# Substitutions in a nanobody designed against a DUF3368 protein

The target was a DUF3368 domain-containing protein from Methanosarcinales, possibly a single domain of it: MIILDNTALSALAHIDKLNIPLKLFGDTHIPECVYYEGVLKAKKSNRVDRIKKCIEKGQIKVIKSTQKDIEYAESLPKALGPGERYAIAICISEKCLIVTDDLKPRKIAKELGLDVIGTLGILRLARKRNLIGKNELRQSVEMLHEVLYFTDDLEEWVLSDNTT

The starting binder was a nanobody of 118 residues: QVQLVETGGGLVQPGGSLKLSCAASGSISSFLAVGWYRQAPGKQRELVATMFNSGTTFSEDSVKGRFTISRDNAKNTVYLQMNSLKPEDTAVYYCNAVDERRISLEYWGQGTQVTVSS

The two are predicted to dock like this:
């Protein structure tokens, strides 16, 4: 089971790759908090429409927060956004893979013993499994510069496996 | 075809309270989420508060601690308790519901006016 935070959901929607986590990992979920911030609160856009369609197709599911999840999420550092806190809390209880891109939530999730992957890591894995083509990967990475910061080293790492 | 009807709006002085109601013609347990939006003159409609079918609630920072969303499943009614009202809360308030199976299917009420003025 895999959980997306707000940034991962938004980034995958921006590049139109919301179906890839399902193909890679199966059961793909977002917390209710992430649906609230990324869909209900968000301005109408093609990105939001893509998120809604993926949920309707069963490619992404909204996972309910238990009372224990809520209490745990509220105990996490306030420097984390609500979506990051709820994603971590659910993954602690469900023993799942968390998708998060920002440095602080990644550090905290790893310190708590969670398995972590970023949006670029998802794209690299998708390329290795031939779910996307080499040109498709490059185009997706270029589009991600519009919504994510990542180092040139990380970009080179993601693209390097496409020479073969 | 679910209909949502808001009631409880009106004119209130700053610091006052109002309780909005949203009656649904169908079962509200079939929704992923129910909630309240508001639109002030010349502004975009904005989210105020949401309740998921789990019972989990979220509200915007501008109303947190002052507004409370609740529901009565037996009456198919969603409420918004508004306390410590400010002139900035003046708007038309809309009830919204999102279908659990088809989240592109949203239902909207006609709105109820809330005016906070001396």
């Amino acid at each position: 089971m895999i959980i997306l935070d707000n940034t991962a959901l938004s980034a995958l929607a921006h590049i139109d790759k919301l179906n890839i986590p399902l193909k890679l990992f199966g059961d793909t979920h977002i917390p209710e908090c992430v649906y609230y911030e990324g869909v209900l609160k968000a301005k109408k856009s093609n990105r939001v429409d893509r998120i809604k369609k993926c949920i309707e197709k069963g490619q992404i599911k909204v996972i309910k927060s238990t009372q224990k999840d809520i209490e745990y999420a509220e105990s996490l550092p306030k420097a984390l956004g609500p979506g990051e806190r709820y994603a971590i809390a659910i993954c602690i209880s469900e023993k799942c893979l968390i998708v998060t891109d920002d440095l602080k939530p990644r550090k905290i999730a790893k310190e708590l013993g969670l398995d972590v992957i970023g949006t670029l890591g998802i794209l690299r894995l998708a390329r290795k499994r031939n779910l996307i083509g080499k040109n498709e990967l490059r185009q997706s990475v270029e589009m991600l510069h519009e919504v994510l910061y990542f180092t040139d080293d990380l970009e080179e790492w993601v693209l390097s496996d496409n020479t073969t | 075809q679910v209909q949502l009807v808001e009631t409880g709006g009106g004119l209130v002085q700053p610091g006052g309270s109002l309780k909005l109601s949203c009656a649904a013609s169908g079962s509200i347990s079939s929704f992923l989420a129910v909630g309240w939006y508001r639109q002030a003159p010349g502004k975009q409609r904005e989210l105020v508060a949401t309740m998921f079918n789990s019972g989990t609630t979220f509200s915007e920072d501008s109303v947190k601690g002052r507004f409370t969303i609740s529901r009565d499943n037996a009456k198919n009614t969603v409420y918004l308790q508004m306390n410590s009202l400010k002139p900035e809360d003046t708007a038309v308030y809309y009830c919204n519901a999102v279908d659990e199976r088809r989240i592109s299917l949203e239902y909207w009420g006609q709105g109820t006016q809330v005016t906070v003025s001396s």

The site was largely helical. The nanobody's CDR2 and nearby framework covered the target's Glu32, Cys33, Tyr35, Tyr36 and Leu40, CDR1 reached Tyr35 and Val62, and CDR3 lay against Tyr35, Lys52, Ile55 and Glu56. The target's Lys41 and Lys64 supplied loop contacts.

All structures and effects on binding described here came from computation, not experiment. Each mutant was built from, and compared with, the best design so far, called the template. All substitutions were in the nanobody, and numbering is sequential along each chain, not by an antibody scheme.

## R102L

Arg102, in CDR3, only grazed the target's Glu56. Replacing it with leucine was predicted to impair binding. Leucine made the same marginal contact, so the explanation may lie in the loss of a positive charge near the glutamate.

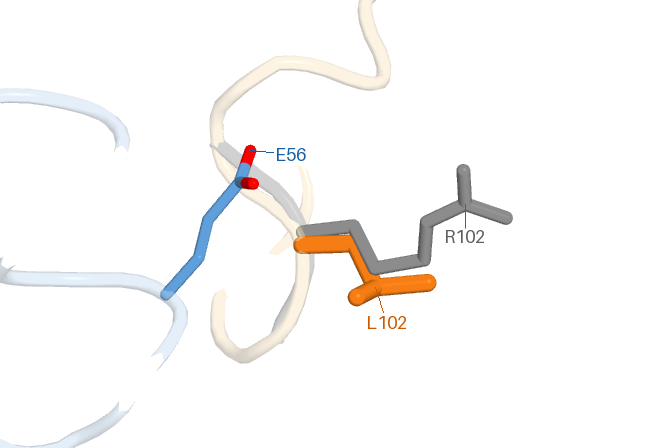
R102L beside the target's Glu56, with the old side chain in gray, the new one in orange and target residues in blue. Only one of the repeated predictions is pictured each time, with dashes for its possible hydrogen bonds; some don't hold up in repeat predictions, and the text doesn't count them.

## R102K and L105I

Both Arg102 and Leu105 of CDR3 brushed the target's Glu56. Together, R102K and L105I left predicted binding about unchanged, and the template was retained. Lys102 stayed at the edge of Glu56, while Ile105 had no persistent contact. Tolerance of lysine was consistent with a preference for positive charge at 102.

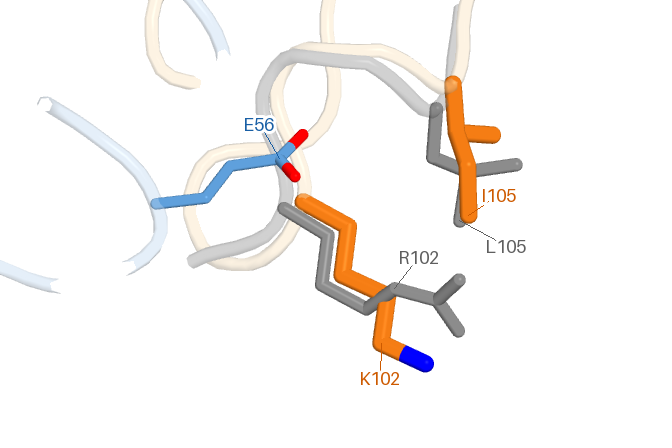
R102K and L105I with the target's Glu56.

## A33V and T56V

Ala33 in CDR1 scarcely reached the target's Leu40, and Thr56 in CDR2 formed a hydrogen bond with the target's Glu32. Changing both to valine was predicted to improve binding, and this mutant became the template.

Val33 now rested against Leu40, and Val56 gave up the hydrogen bond but met the target's Ile70. Elsewhere, the binder's Leu47 and Glu60 stopped packing against Lys41, and its Ile103 against Tyr35. Added nonpolar contact probably outweighed these losses, although the credit could not be divided between the substitutions.

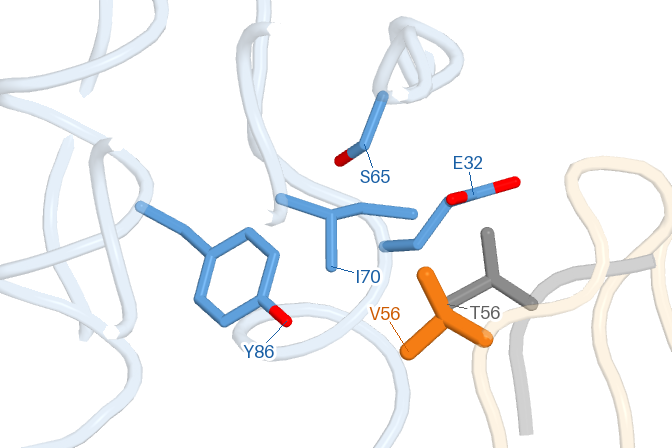
T56V among the target's Glu32, Ser65, Ile70 and Tyr86.

## R101L and R102L

In the new template, CDR3's Arg101 lightly touched the target's Glu56, and Arg102 lay against it. Predicted binding was impaired when both became leucine.

Leu101 had no lasting contact, while Leu102 remained against Glu56. The binder's Ile103 gained contact with Tyr35 and Glu56, but its Glu100 lost a salt bridge that the template made with Lys64. Removing positive charge beside an acidic residue was again a plausible cause.

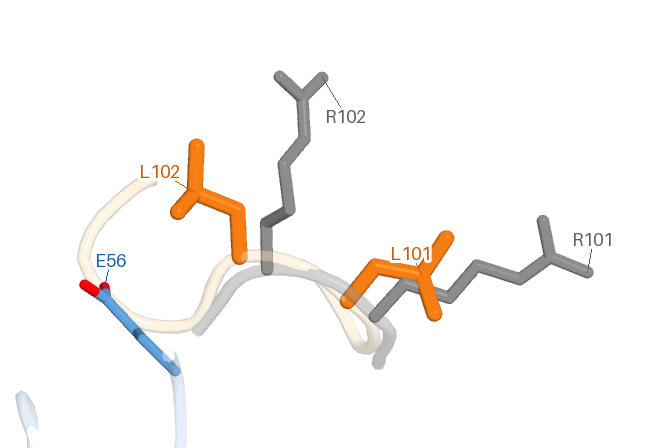
R101L and R102L near the target's Glu56.

## R102L in the A33V/T56V template

Arg102, resting against the target's Glu56, was next changed to leucine alone. This too was predicted to impair binding. Leucine preserved the contact, suggesting that charge mattered more than packing here, and that R102L could account for the preceding result without R101L.

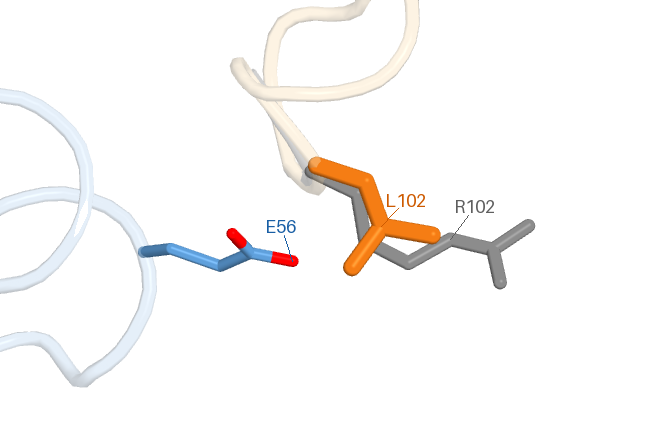
R102L next to the target's Glu56.

## S54A and F58G

In CDR2, Ser54 was hydrogen-bonded to the target's Glu32, and Phe58 lay across Cys33 and Tyr36. The combination of S54A and F58G was predicted to impair binding severely. The mutant could not be placed reliably on the target, so its contacts were unknown. Losing a hydroxyl and an aromatic ring together presumably left CDR2 too little to hold on with.

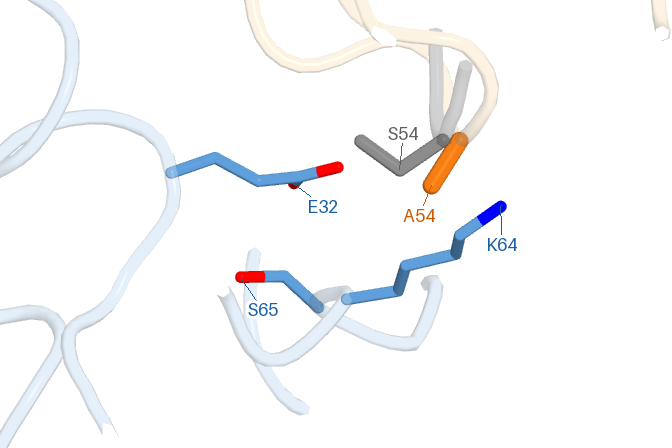
S54A with the target's Glu32, Lys64 and Ser65.

## F52A

Phe52 of CDR2 sat against the target's Glu32, Tyr35 and Tyr36. A large impairment of binding was predicted for its replacement by alanine, and again no dependable complex emerged. The ring probably served as an anchor, covering a stretch of aromatic helix surface that a methyl group could not span.

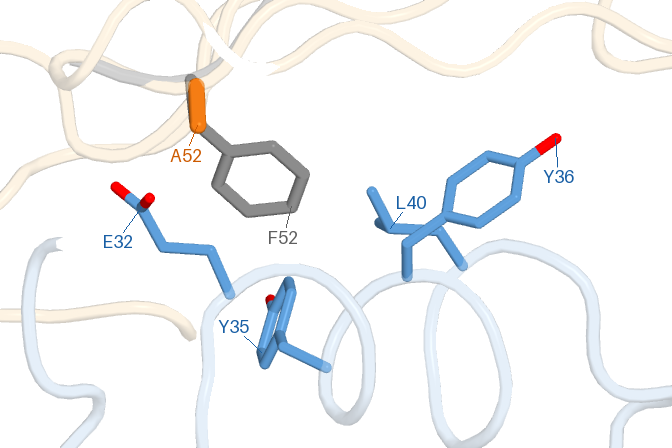
F52A, laid onto the template's pose, with the target's Glu32, Tyr35, Tyr36 and Leu40.

## I103V

Ile103 in CDR3 contacted the target's Lys52 and Ile55 and made a backbone hydrogen bond with Glu56. Shortening it to valine was predicted to improve binding greatly, and the mutant became the template.

Val103 kept those interactions and also nestled against Tyr35 and Glu56. The binder's Ser54 gained contact with Lys64, while its Glu100 lost the salt bridge to that lysine. That a smaller side chain touched more of the target suggested a tight recess, into which the loop could settle with one carbon fewer.

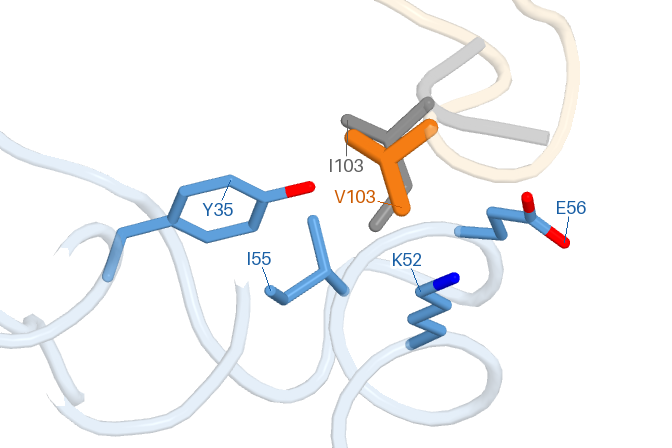
I103V among the target's Tyr35, Lys52, Ile55 and Glu56.

## S59T

Ser59, in CDR2, had only glancing contact with the target's Tyr36. Threonine made no appreciable difference to predicted binding and was not carried forward. It remained just as peripheral, so its extra methyl group apparently found little to engage.

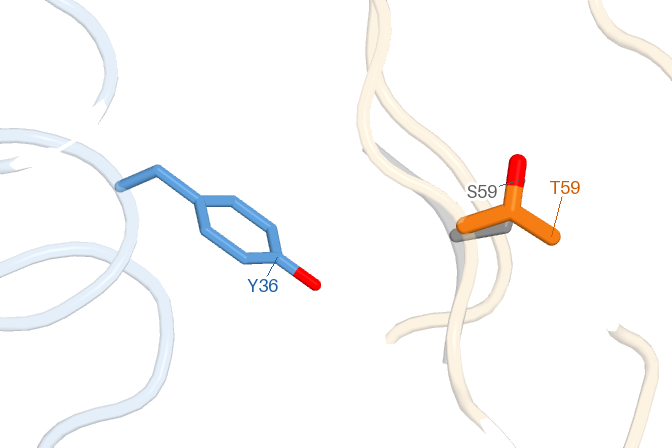
S59T near the target's Tyr36.

## L32V and S54N

The binder's Leu32, in CDR1, lay against the target's Tyr35 and Val62. Its Ser54 bonded to Glu32 through both backbone and side chain, and also touched Lys64. With L32V and S54N, predicted binding was heavily impaired, and the model found no convincing placement. Valine may have been too short to reach its partners, or asparagine unable to reproduce serine's hydrogen bonding; the two possibilities could not be separated.

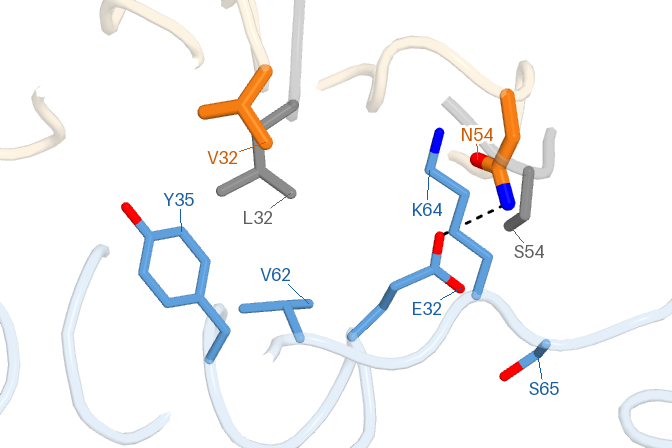
L32V and S54N with the target's Glu32, Tyr35, Val62, Lys64 and Ser65.

## S54A and V56Y

Ser54 held the target's Glu32 by hydrogen bonds, while the binder's Val56 now sat among Glu32, Ile70 and Tyr86. Substituting alanine and tyrosine, respectively, was predicted to impair binding sharply.

Ala54 lost the hydrogen bonds and only skimmed Glu32 and Lys64, and the binder's Asn53 lost its contact with Lys64. Tyr56 retained valine's partners and added a hydrogen bond to Tyr86. The missing hydroxyl at 54 was one likely cause, and the bulky ring may also have displaced the loop.

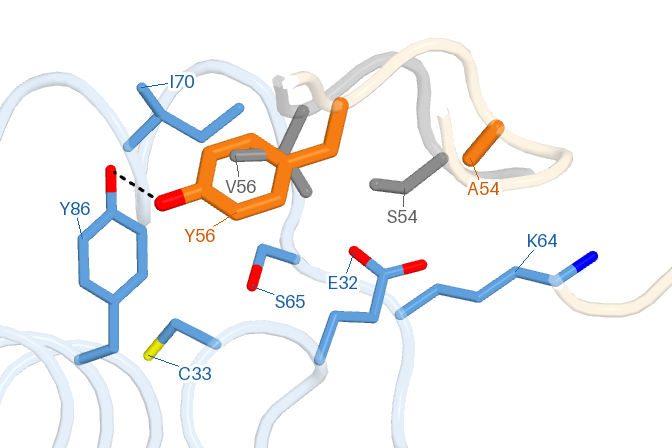
S54A and V56Y with the target's Glu32, Cys33, Lys64, Ser65, Ile70 and Tyr86.

## V56L and R101L

The binder's Val56, lying against Glu32, Ile70 and Tyr86, and its Arg101, at the fringe of the target's Glu56, were both replaced with leucine. Predicted binding was essentially the same, so the template stood.

Leu56 kept Ile70 and Tyr86 but not Glu32, Leu101 remained marginal, and the binder's Thr50 lost contact with Tyr36. Unless the effects cancelled, position 56 accepted a somewhat larger aliphatic group, and the charge at 101 was dispensable.

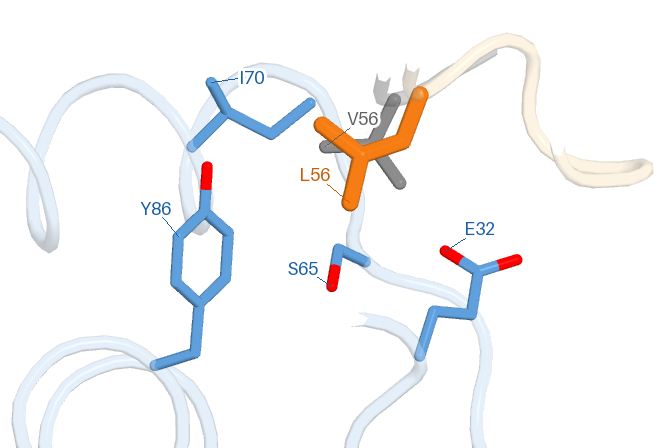
V56L among the target's Glu32, Ser65, Ile70 and Tyr86.

## V103L

Val103 of CDR3 occupied the space between the target's Tyr35, Lys52, Ile55 and Glu56. Leucine here was predicted to impair binding greatly. It retained every partner and the backbone hydrogen bond, so the contacts did not explain the result. Since valine also outperformed isoleucine, the space probably suited a compact, β-branched side chain.

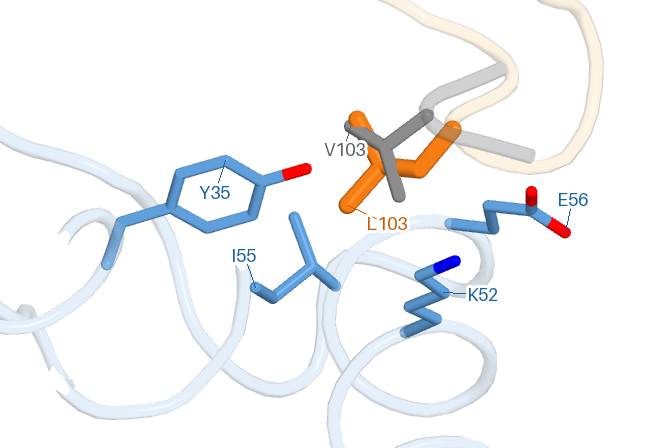
V103L with the target's Tyr35, Lys52, Ile55 and Glu56.

## S54A and R101Y

This mutant changed Ser54, the hydrogen-bonding partner of the target's Glu32, to alanine, and Arg101, which just reached Glu56, to tyrosine. The prediction was for impaired binding.

Ala54 still touched Lys64 but no longer bonded to Glu32, while Tyr101 merely brushed Ile55 and Glu56. The lost hydrogen bonds were the likelier cause, although S54A was never examined alone.

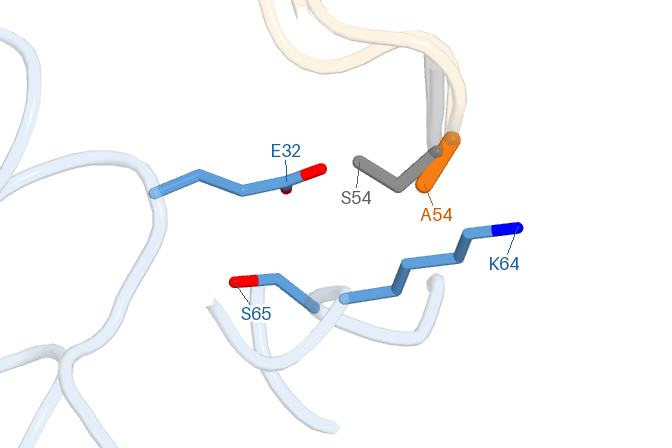
S54A beside the target's Glu32, Lys64 and Ser65.

## V56F and F58S

In CDR2, Val56 contacted the target's Glu32, Ile70 and Tyr86, and Phe58 covered Cys33, Tyr36 and Tyr86. V56F with F58S, which in effect moved the ring along the chain, was predicted to impair binding severely.

Phe56 reached Cys33 and kept Glu32 and Tyr86 but lost Ile70, and Ser58 touched only Tyr36. A ring at 56 apparently could not stand in for one at 58.

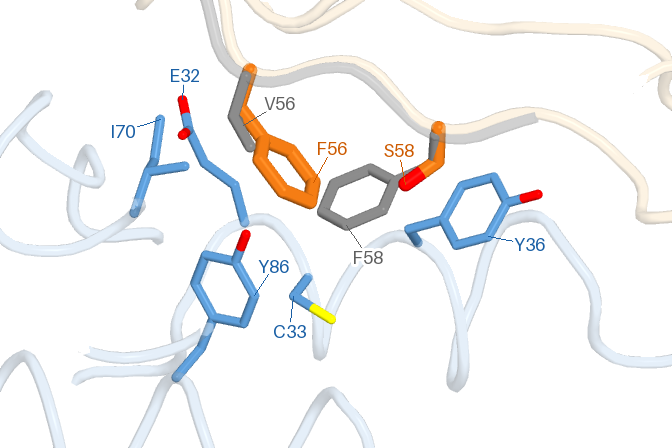
V56F and F58S with the target's Glu32, Cys33, Tyr36, Ile70 and Tyr86.

## F58V

Phe58, which spanned the target's Cys33, Tyr36 and Tyr86, was changed on its own to valine. Predicted binding was strongly impaired. Val58 retained only Tyr36, and the binder's Val56 lost contact with Glu32. Hydrophobicity alone seemed insufficient without the reach of the ring.

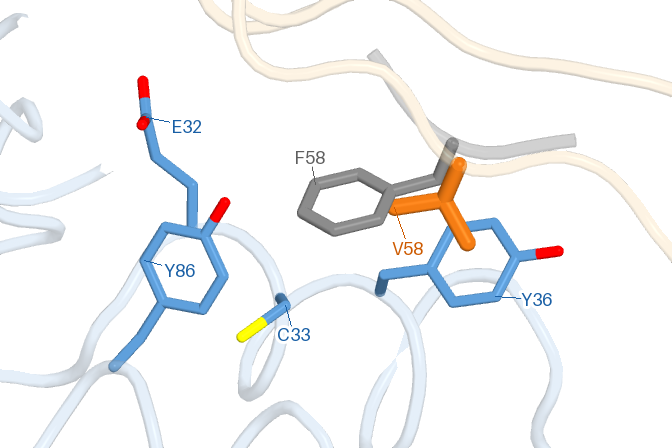
F58V with the target's Glu32, Cys33, Tyr36 and Tyr86.

## F58D

The same ring, lying against Cys33, Tyr36 and Tyr86 of the target, was replaced by aspartate. This was also predicted to impair binding greatly. Asp58 reached only Tyr36, and the binder's Val56 again parted from Glu32. A carboxylate was probably unwelcome on this surface, but the matching result with valine pointed to loss of the ring as the main cause.

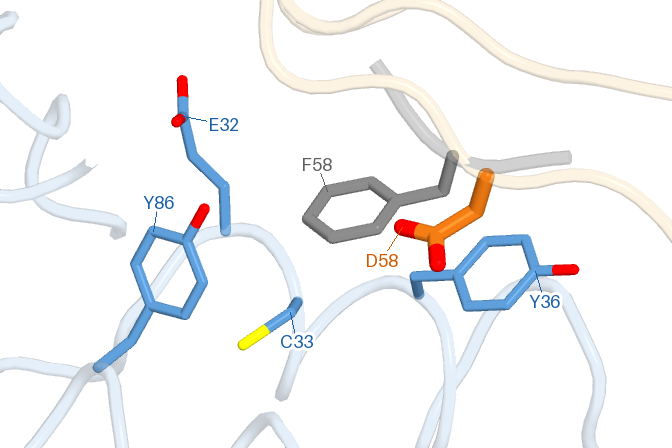
F58D with the target's Glu32, Cys33, Tyr36 and Tyr86.

## The resulting design and the requirements of the site

The best design overall carried A33V, T56V and I103V. It was predicted to bind far better than the starting nanobody, and its interface was modelled with confidence.

Its sequence was: QVQLVETGGGLVQPGGSLKLSCAASGSISSFLVVGWYRQAPGKQRELVATMFNSGVTFSEDSVKGRFTISRDNAKNTVYLQMNSLKPEDTAVYYCNAVDERRVSLEYWGQGTQVTVSS

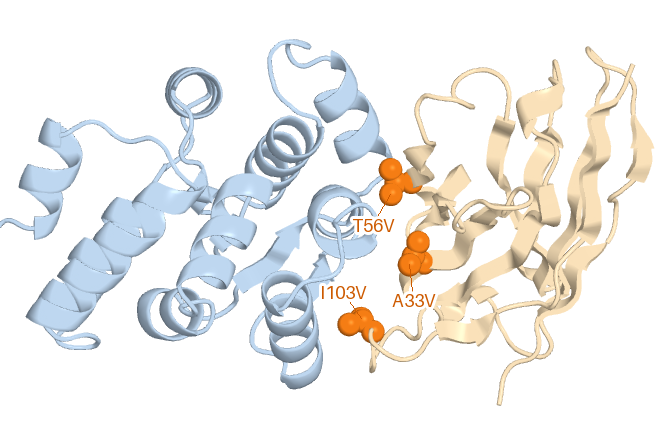
The final complex, with the target in pale blue, the binder in pale orange and side chains that differ from the start as orange spheres.

The predictions favored aromatic rings at binder positions 52 and 58, with Phe52 against the target's Glu32, Tyr35 and Tyr36, and Phe58 across Cys33, Tyr36 and Tyr86. At binder position 103 they favored valine over either larger aliphatic residue, fitted among Tyr35, Lys52, Ile55 and Glu56. The adjacent Ser104 also hydrogen-bonded to Glu56, and a positive residue at 102 appeared to suit that glutamate.

Evidence from paired substitutions was less direct. It supported keeping the binder's Ser54 to bond with Glu32 and Leu32 to meet Tyr35 and Val62, with valine at 33 against Leu40 and valine or leucine at 56 against Ile70 and Tyr86. Binder positions 59, 101 and 105 seemed more tolerant.

The changes to avoid, according to the predictions, were shrinking either phenylalanine, enlarging Val103 and replacing the charge at 102 with leucine. Losing the hydroxyl at 54 or placing a ring at 56 was also suspect, though neither was tested in isolation.